The target is a type II toxin-antitoxin system RelE/ParE family toxin from Eggerthellaceae.

Target sequence: MASDCVVLESAREEVEGIVEYLLAVSDGPSAARSFLDSFEALLREIAANPSLHALSRLPEIAALGYRAAFMGRYAVLYFERDGRVFVAHVFHQRRDYARLV

Starting nanobody, numbered sequentially along the chain: QVQLVESGGSLVQPGGSLRLSCAASGRTFSTRPTGWFRQAPGKEREFVAAISWLTGSKNYADSAKGRFTLSRDNTKNTVYLQMNSLKPDDTAVYYCAASRRYLSFDNEEDYAYWGQGTQVTVSS

A model of the two together, with the target as the first chain:
């Protein structure tokens, strides 16, 4: 079973921002906890089956070879290289779409 | 900010047990991974174990697995390190630390807040 899933710095920064936001706008930690639990579950899923998700439907992102997995209203962009999965981005589908132009 | 105070360091015989405590204060304490590093004389500081307050996930260095157990008490804002089957190689100053990142546990560079350290000595 593949257990090599590397969260690249760009994705780590995006996750940090999401967690910080959820902690700031919520009463208590439950929204941030739920997000991180979902993210960790997704990492296990794509580590075990990297080809489970199709290439991104966004042309610029697909051209870079990224696959997209969806986690509620968030999209997780990753690619596989040398038997390892690299998570490159985590963004809110609607709010972050414009940043991909 | 976060203040961290370690306690529980002592002299113990090989094979003995010891529980370290890390009491924390500050609003962000309850959301960031908190863990333990140690530094033996003449060596670089190394990761021992860490726990996420948000998810409860635990990570242990290979040298700690099977012998050390992390736990937490949310009502006291305290993380404990239960150390069993202690060996002379475990002799070190143990530091409690809190990460500035929510995902990473074992990279010392992610830890921004440090306690003063507590001495653990395992000797006959």
């Amino acid at each position: 079973m593949a257990s090599d899933c590397v969260v690249l710095e760009s994705a780590r920064e995006e996750v940090e921002g999401i967690v910080e936001y959820l902690l700031a706008v919520s009463d208590g930690p439950s929204a941030a906890r739920s997000f991180l639990d979902s993210f960790e579950a997704l990492l296990r899923e794509i580590a075990a089956n990297p080809s489970l998700h199709a290439l991104s439907r966004l042309p610029e992102i697909a051209a870079l070879g990224y696959r997209a997995a969806f986690m509620g209203r968030y999209a997780v962009l990753y690619f596989e290289r040398d038997g390892r999965v690299f998570v490159a981005h985590v963004f809110h589908q609607r709010r972050d779409y414009a940043r991909l132009v | 900010q976060v203040q961290l105070v370690e306690s529980g360091g002592s002299l113990v015989q090989p094979g003995g047990s010891l529980r370290l405590s890390c009491a924390a204060s500050g609003r962000t304490f309850s959301t960031r991974p908190t863990g333990w590093f140690r530094q033996a004389p003449g060596k670089e500081r190394e990761f021992v174990a860490a726990i996420s307050w948000l998810t409860g996930s635990k990570n242990y260095a290979d040298s700690a697995k099977g012998r050390f157990t992390l736990s937490r008490d949310n009502t006291k804002n305290t993380v404990y390190l239960q150390m069993n089957s202690l060996k002379p190689d475990d002799t070190a100053v143990y530091y409690c630390a809190a990460s500035r990142r929510y995902l990473s546990f074992d990279n010392e560079e992610d830890y921004a807040y440090w306690g003063q350290g507590t001495q653990v000595t395992v000797s006959s």

All structures here are computed, and every statement about binding rests on a prediction rather than a measurement.

## Step 1: CDR1 and CDR3

The starting nanobody, the first template, receives p.Arg32Asn, p.Tyr102Lys and p.Leu103Lys. Arg32 forms a salt bridge with target Glu20, Tyr102 hydrogen-bonds to Glu16 and Glu20 while lying against Val19 and Leu23, and Leu103 contacts Val15 and Phe39. Predicted affinity is lower, and the template stays. No reliable pose emerges; lysines may suit this partly nonpolar surface poorly, though the mutations cannot be separated.

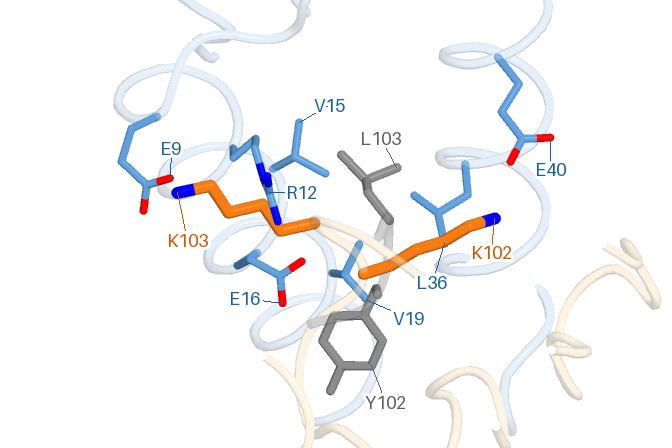
Mutations p.Tyr102Lys and p.Leu103Lys overlaid on the template's pose near target Val15, Glu16 and Val19, with old side chains gray, new ones orange and target residues blue. Dashes in these pictures mark polar contacts in a single prediction; some don't hold up in repeat predictions, and the text doesn't count them.

## Step 2: Position 104

In CDR3, p.Ser104Ile replaces a serine that grazes target Arg12. The predicted gain is large, and this variant becomes the template. Ile104 itself only brushes target Met1, but Tyr102 now packs against Glu20, Leu103 against Glu40 and Phe105 against Val7. The branched hydrophobic side chain probably helps indirectly, by shaping the loop.

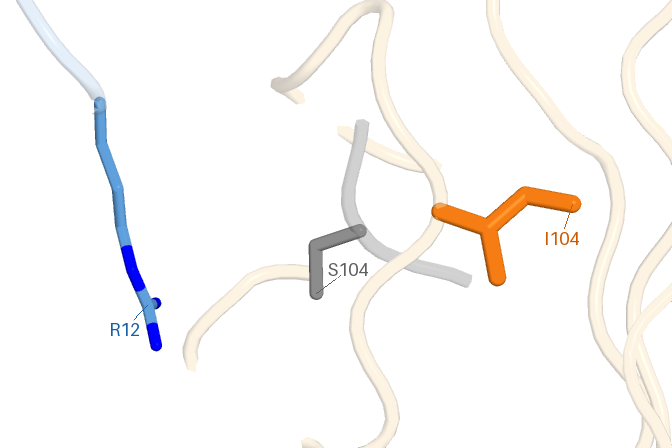
Mutation p.Ser104Ile with target Arg12.

## Step 3: Position 106

The CDR3 mutation p.Asp106Leu removes an acid at the fringe of target Met1. Predicted binding is essentially unchanged, so the template is kept. Leu106 does settle against Met1, but contact with a potentially mobile chain end may be worth little.

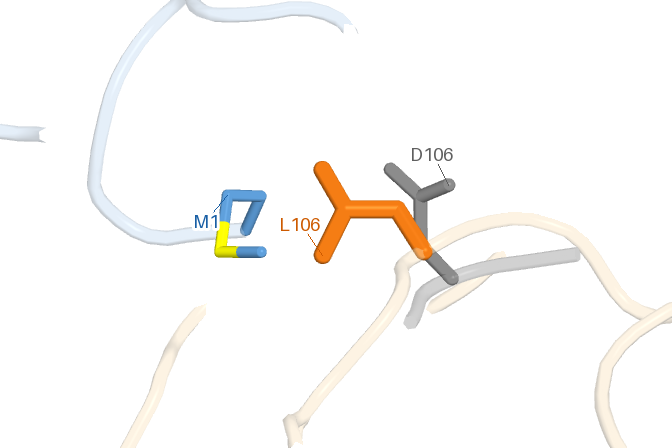
Mutation p.Asp106Leu with target Met1.

## Step 4: CDR2 and CDR3

This step combines p.Asn59Asp, p.Tyr102Leu and p.Ile104Thr. Asn59 and Ile104 skim the target's N-terminus, whereas Tyr102 spans its helix from Glu16 to Leu23. The variant is predicted to bind far worse and is discarded. It has no dependable pose. Losing both the aromatic ring and the helpful isoleucine is a plausible cause.

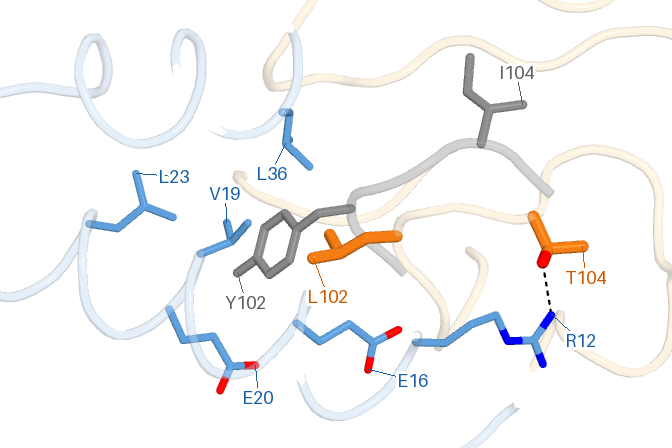
Mutations p.Tyr102Leu and p.Ile104Thr with target Arg12, Glu16, Val19 and Leu23.

## Step 5: Positions 102, 103 and 105

Here p.Tyr102Ile, p.Leu103Asp and p.Phe105Leu alter CDR3 together. Tyr102 holds the same helix, Leu103 lies against target Leu36, Phe39 and Glu40, and Phe105 against Val7 and Arg12. A large predicted loss leaves the template in place. The complex cannot be modelled with confidence. An aspartate among nonpolar residues and beside Glu40 is a likely liability, although it is not tested alone.

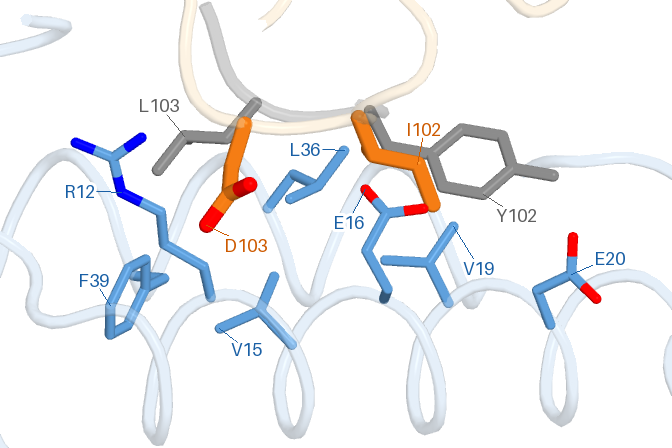
Mutations p.Tyr102Ile and p.Leu103Asp overlaid on the template's pose near target Glu16, Val19, Leu36 and Phe39.

## Step 6: Position 54

In CDR2, p.Leu54Trp enlarges a residue that contacts target Leu36 and makes a backbone hydrogen bond with Arg33. Predicted affinity is much lower, and the mutation is dropped. Trp54 keeps the bond and reaches Val19, Leu23, Ala32, Arg33 and Leu36. These broader contacts do not explain the loss, though the bulky ring might crowd the surface that Tyr102 uses.

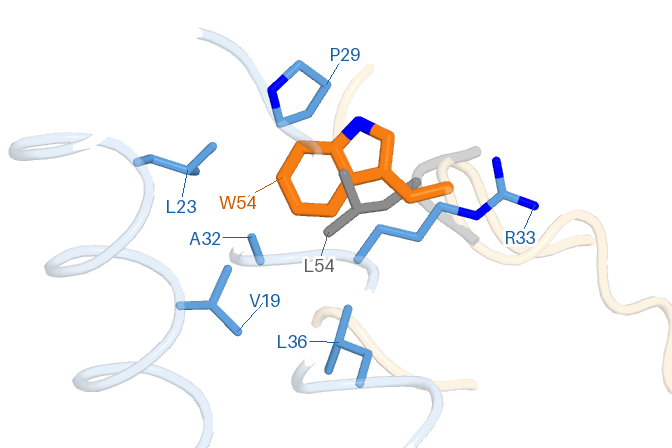
Mutation p.Leu54Trp with target Val19, Leu23, Ala32, Arg33 and Leu36.

## Step 7: Position 104 again

With p.Ile104Asn, a polar amide replaces the isoleucine that brushes target Met1. Predicted binding is reduced, so Ile104 stays. Asn104 makes no lasting contact, and the packing of Tyr102 on Glu20 and Leu103 on Glu40 disappears. Thr31 gains contact with target Leu23 and Leu103 a backbone hydrogen bond with Glu16, apparently without compensating. This again suggests that isoleucine positions its neighbors.

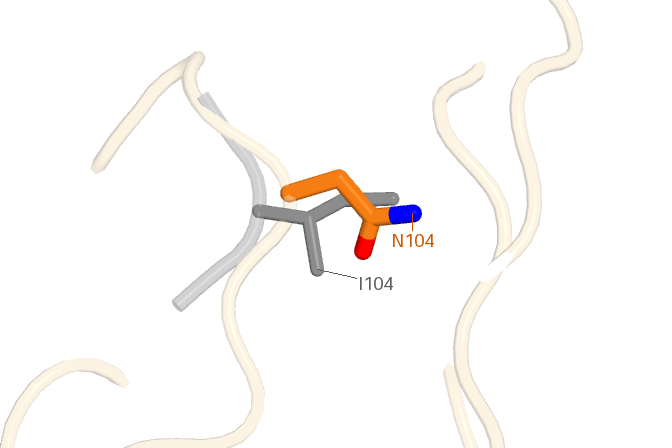
Mutation p.Ile104Asn, with no target residue near enough to draw.

## Step 8: Positions 102, 105 and 110

The CDR3 mutations are p.Tyr102Phe, p.Phe105Ser and p.Asp110Asn. Tyr102's contacts include a hydrogen bond to target Glu20, Phe105 rests on Val7 and Arg12, and Asp110 forms a salt bridge with Arg12. The variant is predicted to bind better and becomes the template.

Phe102 loses Glu20 but retains the backbone bond with Glu16 and packing on Glu16, Val19 and Leu23. Ser105 and Asn110 only graze Arg12. Leu103 leaves Glu40 and picks up Val7 and Arg12, while Leu54 packs against Arg33. Leu103 may be using room vacated by Phe105, but no single mutation can be credited.

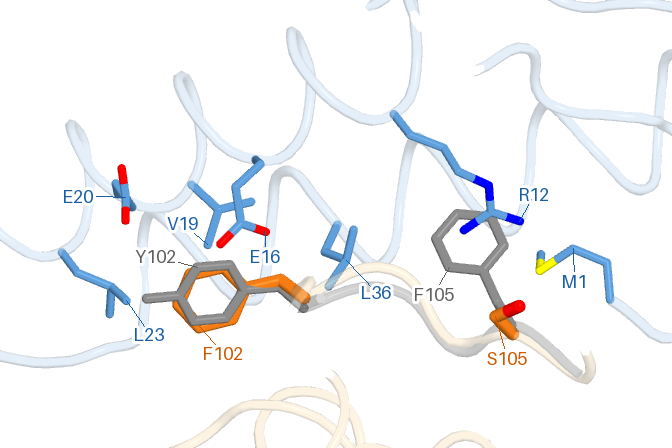
Mutations p.Tyr102Phe and p.Phe105Ser with target Arg12, Glu16, Val19 and Leu23.

## Step 9: Positions 28, 32 and 101

Next come p.Thr28Ala and p.Arg32Lys in CDR1, with p.Arg101Ser in CDR3. Thr28 has no persistent contact, Arg32 forms salt bridges with target Glu16 and Glu20, and Arg101 with Glu9 and Glu13. The result is a predicted loss, and none is retained. Lys32 pairs only with Glu16, and Ser101 simply contacts Arg12. Weaker engagement of the glutamates probably outweighs the new packing of Phe102 on Glu20 and Leu103 on Val15.

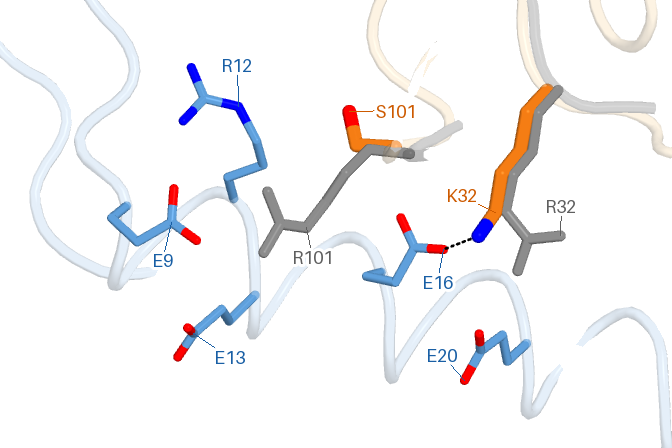
Mutations p.Arg101Ser and p.Arg32Lys with target Glu9, Arg12, Glu13, Glu16 and Glu20.

## Step 10: Positions 54, 59 and 102

This variant carries p.Leu54Glu, p.Asn59Trp and p.Phe102Met. Leu54 sits against target Ala32 and Arg33, Asn59 skims Met1 and Ala2, and Phe102 covers Glu16, Val19 and Leu23. Predicted binding is sharply reduced, and the template stands. Without a credible pose the cause is uncertain, though altering two hydrophobic contact residues at once may be costly.

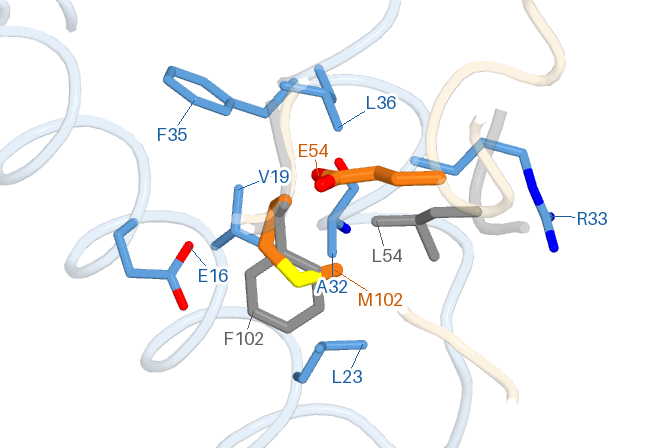
Mutations p.Leu54Glu and p.Phe102Met overlaid on the template's pose near target Val19, Leu23, Ala32 and Arg33.

## Step 11: Position 102

On its own, p.Phe102Arg puts a positive charge in place of the ring on target Glu16, Val19 and Leu23. Predicted affinity is about the same, and Phe102 remains. Arg102 keeps the backbone bond and Val19 contact and forms salt bridges with Glu16 and Glu20, but Arg32 loses those same bridges. One arginine seems merely to displace the other.

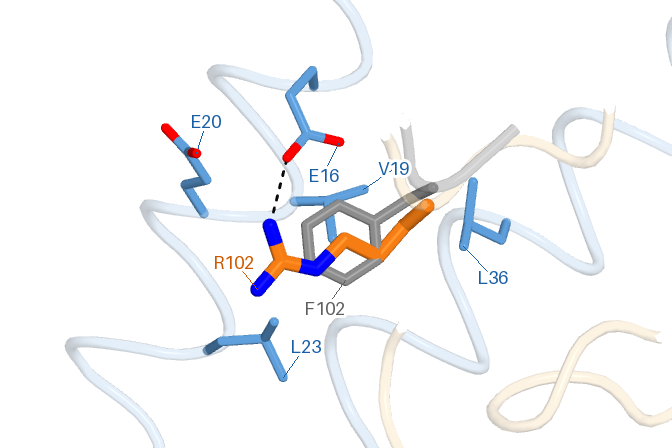
Mutation p.Phe102Arg with target Glu16, Val19, Glu20 and Leu23.

## Step 12: Position 100

The mutation p.Arg100Gln neutralizes a CDR3 residue only marginally in contact with target Glu16. The predicted loss is large, so Arg100 is kept. Gln100 is just as peripheral, and Phe102 even gains contact with Glu20, so the contacts offer no explanation. Arginine may support the loop or attract the acidic helix from a distance.

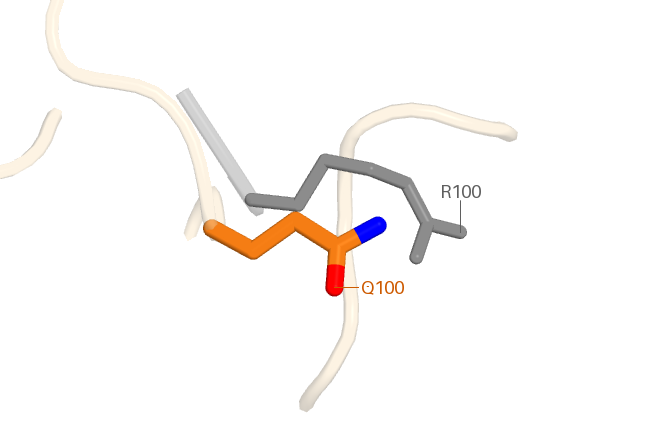
Mutation p.Arg100Gln, with no target residue near enough to draw.

## Step 13: Position 31

In CDR1, p.Thr31Glu changes a threonine that lightly touches target Leu23. Predicted binding holds level, and the template is unaltered. Glu31 makes no stable contact, suggesting that this edge position contributes little.

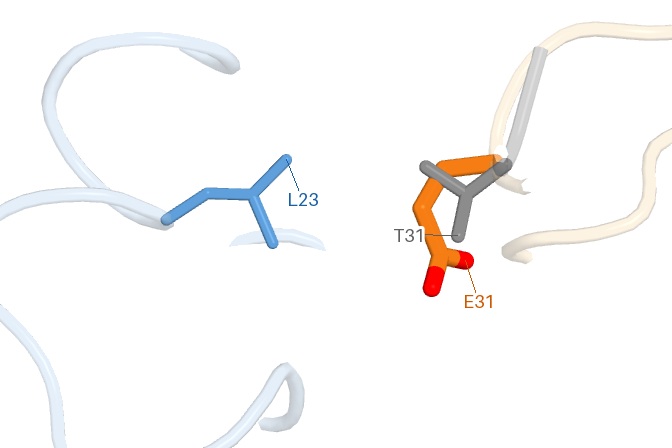
Mutation p.Thr31Glu with target Leu23.

## Step 14: Position 101

With p.Arg101His, the binder exchanges an arginine that bridges to target Glu9 and Glu13 and lies against Arg12 and Glu16. Predicted affinity is higher, making this the template. His101 hydrogen-bonds to Arg12 and Glu13 and packs against Glu13 and Glu16. Target Arg12 also gains a backbone bond with Leu103 and packing from Asn110. Histidine probably avoids repelling Arg12 while still engaging the glutamates, which serine does not do in step 9.

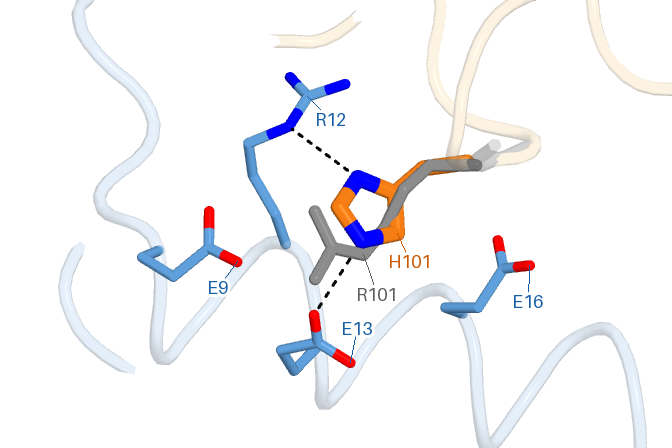
Mutation p.Arg101His with target Glu9, Arg12, Glu13 and Glu16.

## Step 15: Position 105

The mutation p.Ser105Ile enlarges a residue on the margin of target Arg12. This variant is predicted to bind much worse, and Ser105 stays. No trustworthy pose results. Since earlier templates accommodate phenylalanine here, size alone is an unlikely cause; branching next to the backbone may distort the loop.

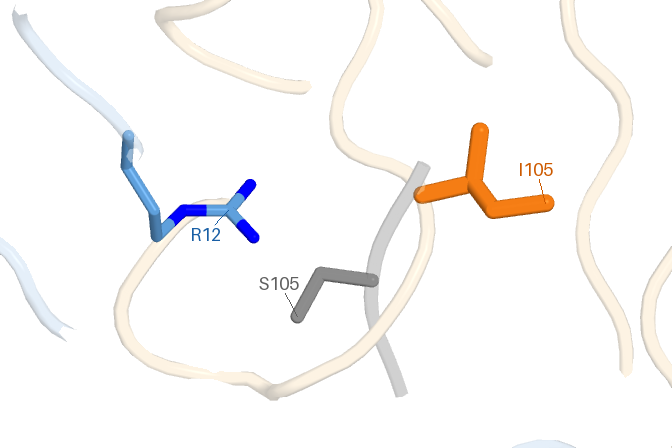
Mutation p.Ser105Ile overlaid on the template's pose near target Arg12.

## Step 16: Positions 55, 57 and 110

Two CDR2 mutations, p.Thr55Ser and p.Ser57Leu, accompany p.Asn110Tyr. Thr55 nestles against target Arg33, Leu36 and Asp37, Ser57 hydrogen-bonds to Glu40, and Asn110 contacts Arg12. Predicted affinity is far lower, and all three are rejected. The pose is unresolved. Leucine cannot supply the serine's side-chain hydrogen bond, but reduced packing at 55 or crowding at 110 could also contribute.

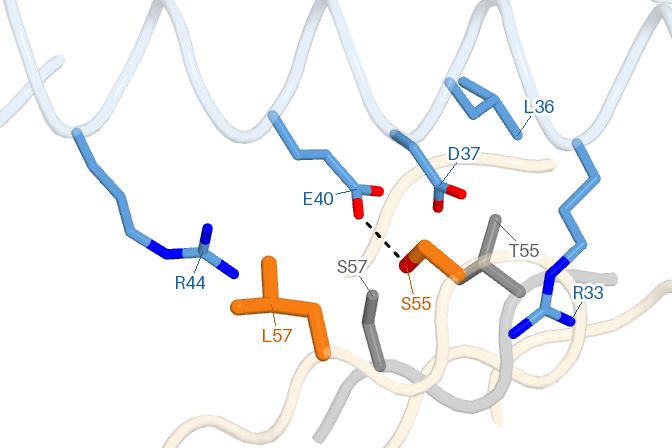
Mutations p.Thr55Ser and p.Ser57Leu with target Arg33, Leu36, Asp37 and Glu40.

## Step 17: Position 57

The mutation p.Ser57Thr adds a methyl group to the residue hydrogen-bonded to target Glu40. There is no appreciable change in predicted binding, and the template keeps serine. Thr57 preserves the bond and adds packing against Glu40, suggesting that the hydroxyl matters more than the methyl.

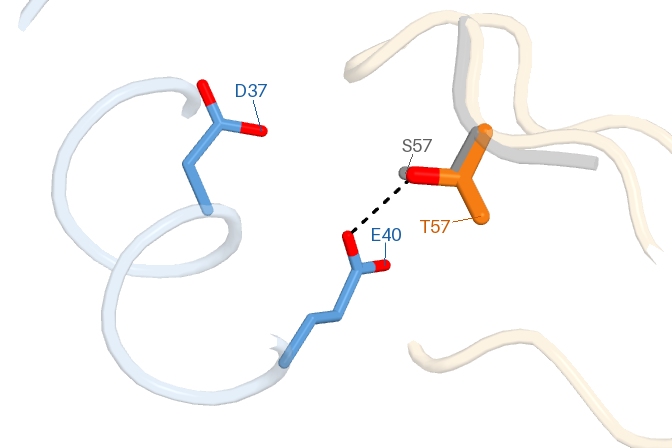
Mutation p.Ser57Thr with target Asp37 and Glu40.

## What the target asks of a binder

The best design is that of step 14, carrying p.Arg101His, p.Tyr102Phe, p.Ser104Ile, p.Phe105Ser and p.Asp110Asn. It has a confidently modelled interface and much higher predicted affinity than the starting nanobody.

Final sequence: QVQLVESGGSLVQPGGSLRLSCAASGRTFSTRPTGWFRQAPGKEREFVAAISWLTGSKNYADSAKGRFTLSRDNTKNTVYLQMNSLKPDDTAVYYCAASRHFLISDNEENYAYWGQGTQVTVSS

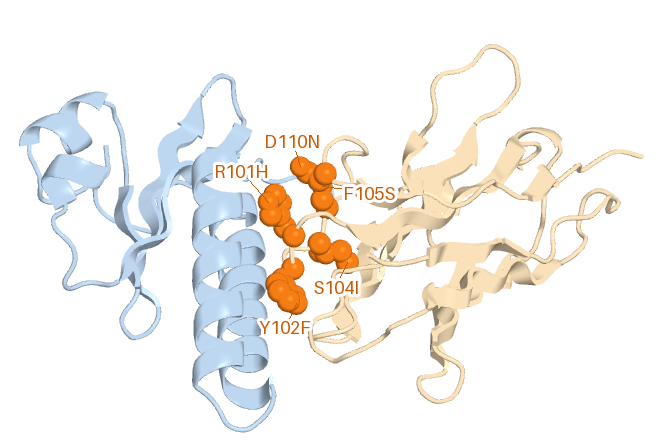
The final complex, with the target pale blue, the binder pale orange and side chains that differ from the start as orange spheres.

The predictions favor a binder that covers nonpolar patches on the target's helices and pairs with the charges around them. In CDR3, that means histidine at 101 for target Arg12 and Glu13, phenylalanine at 102 over Glu16, Val19 and Leu23, and leucine at 103 against Val7, Arg12 and Phe39. Arginine is an even trade at 102, apparently because binder Arg32 already serves Glu16 and Glu20. In CDR2, Leu54 and Thr55 cover the target helix around Arg33, and a small hydroxyl-bearing residue at 57 meets Glu40.

The predictions also favor keeping Arg100 and Ile104, despite their scant contact with the target. They disfavor tryptophan at 54, glutamine at 100, asparagine at 104 and isoleucine at 105. Charged residues at 103 appear risky too, although that evidence comes only from combined mutations.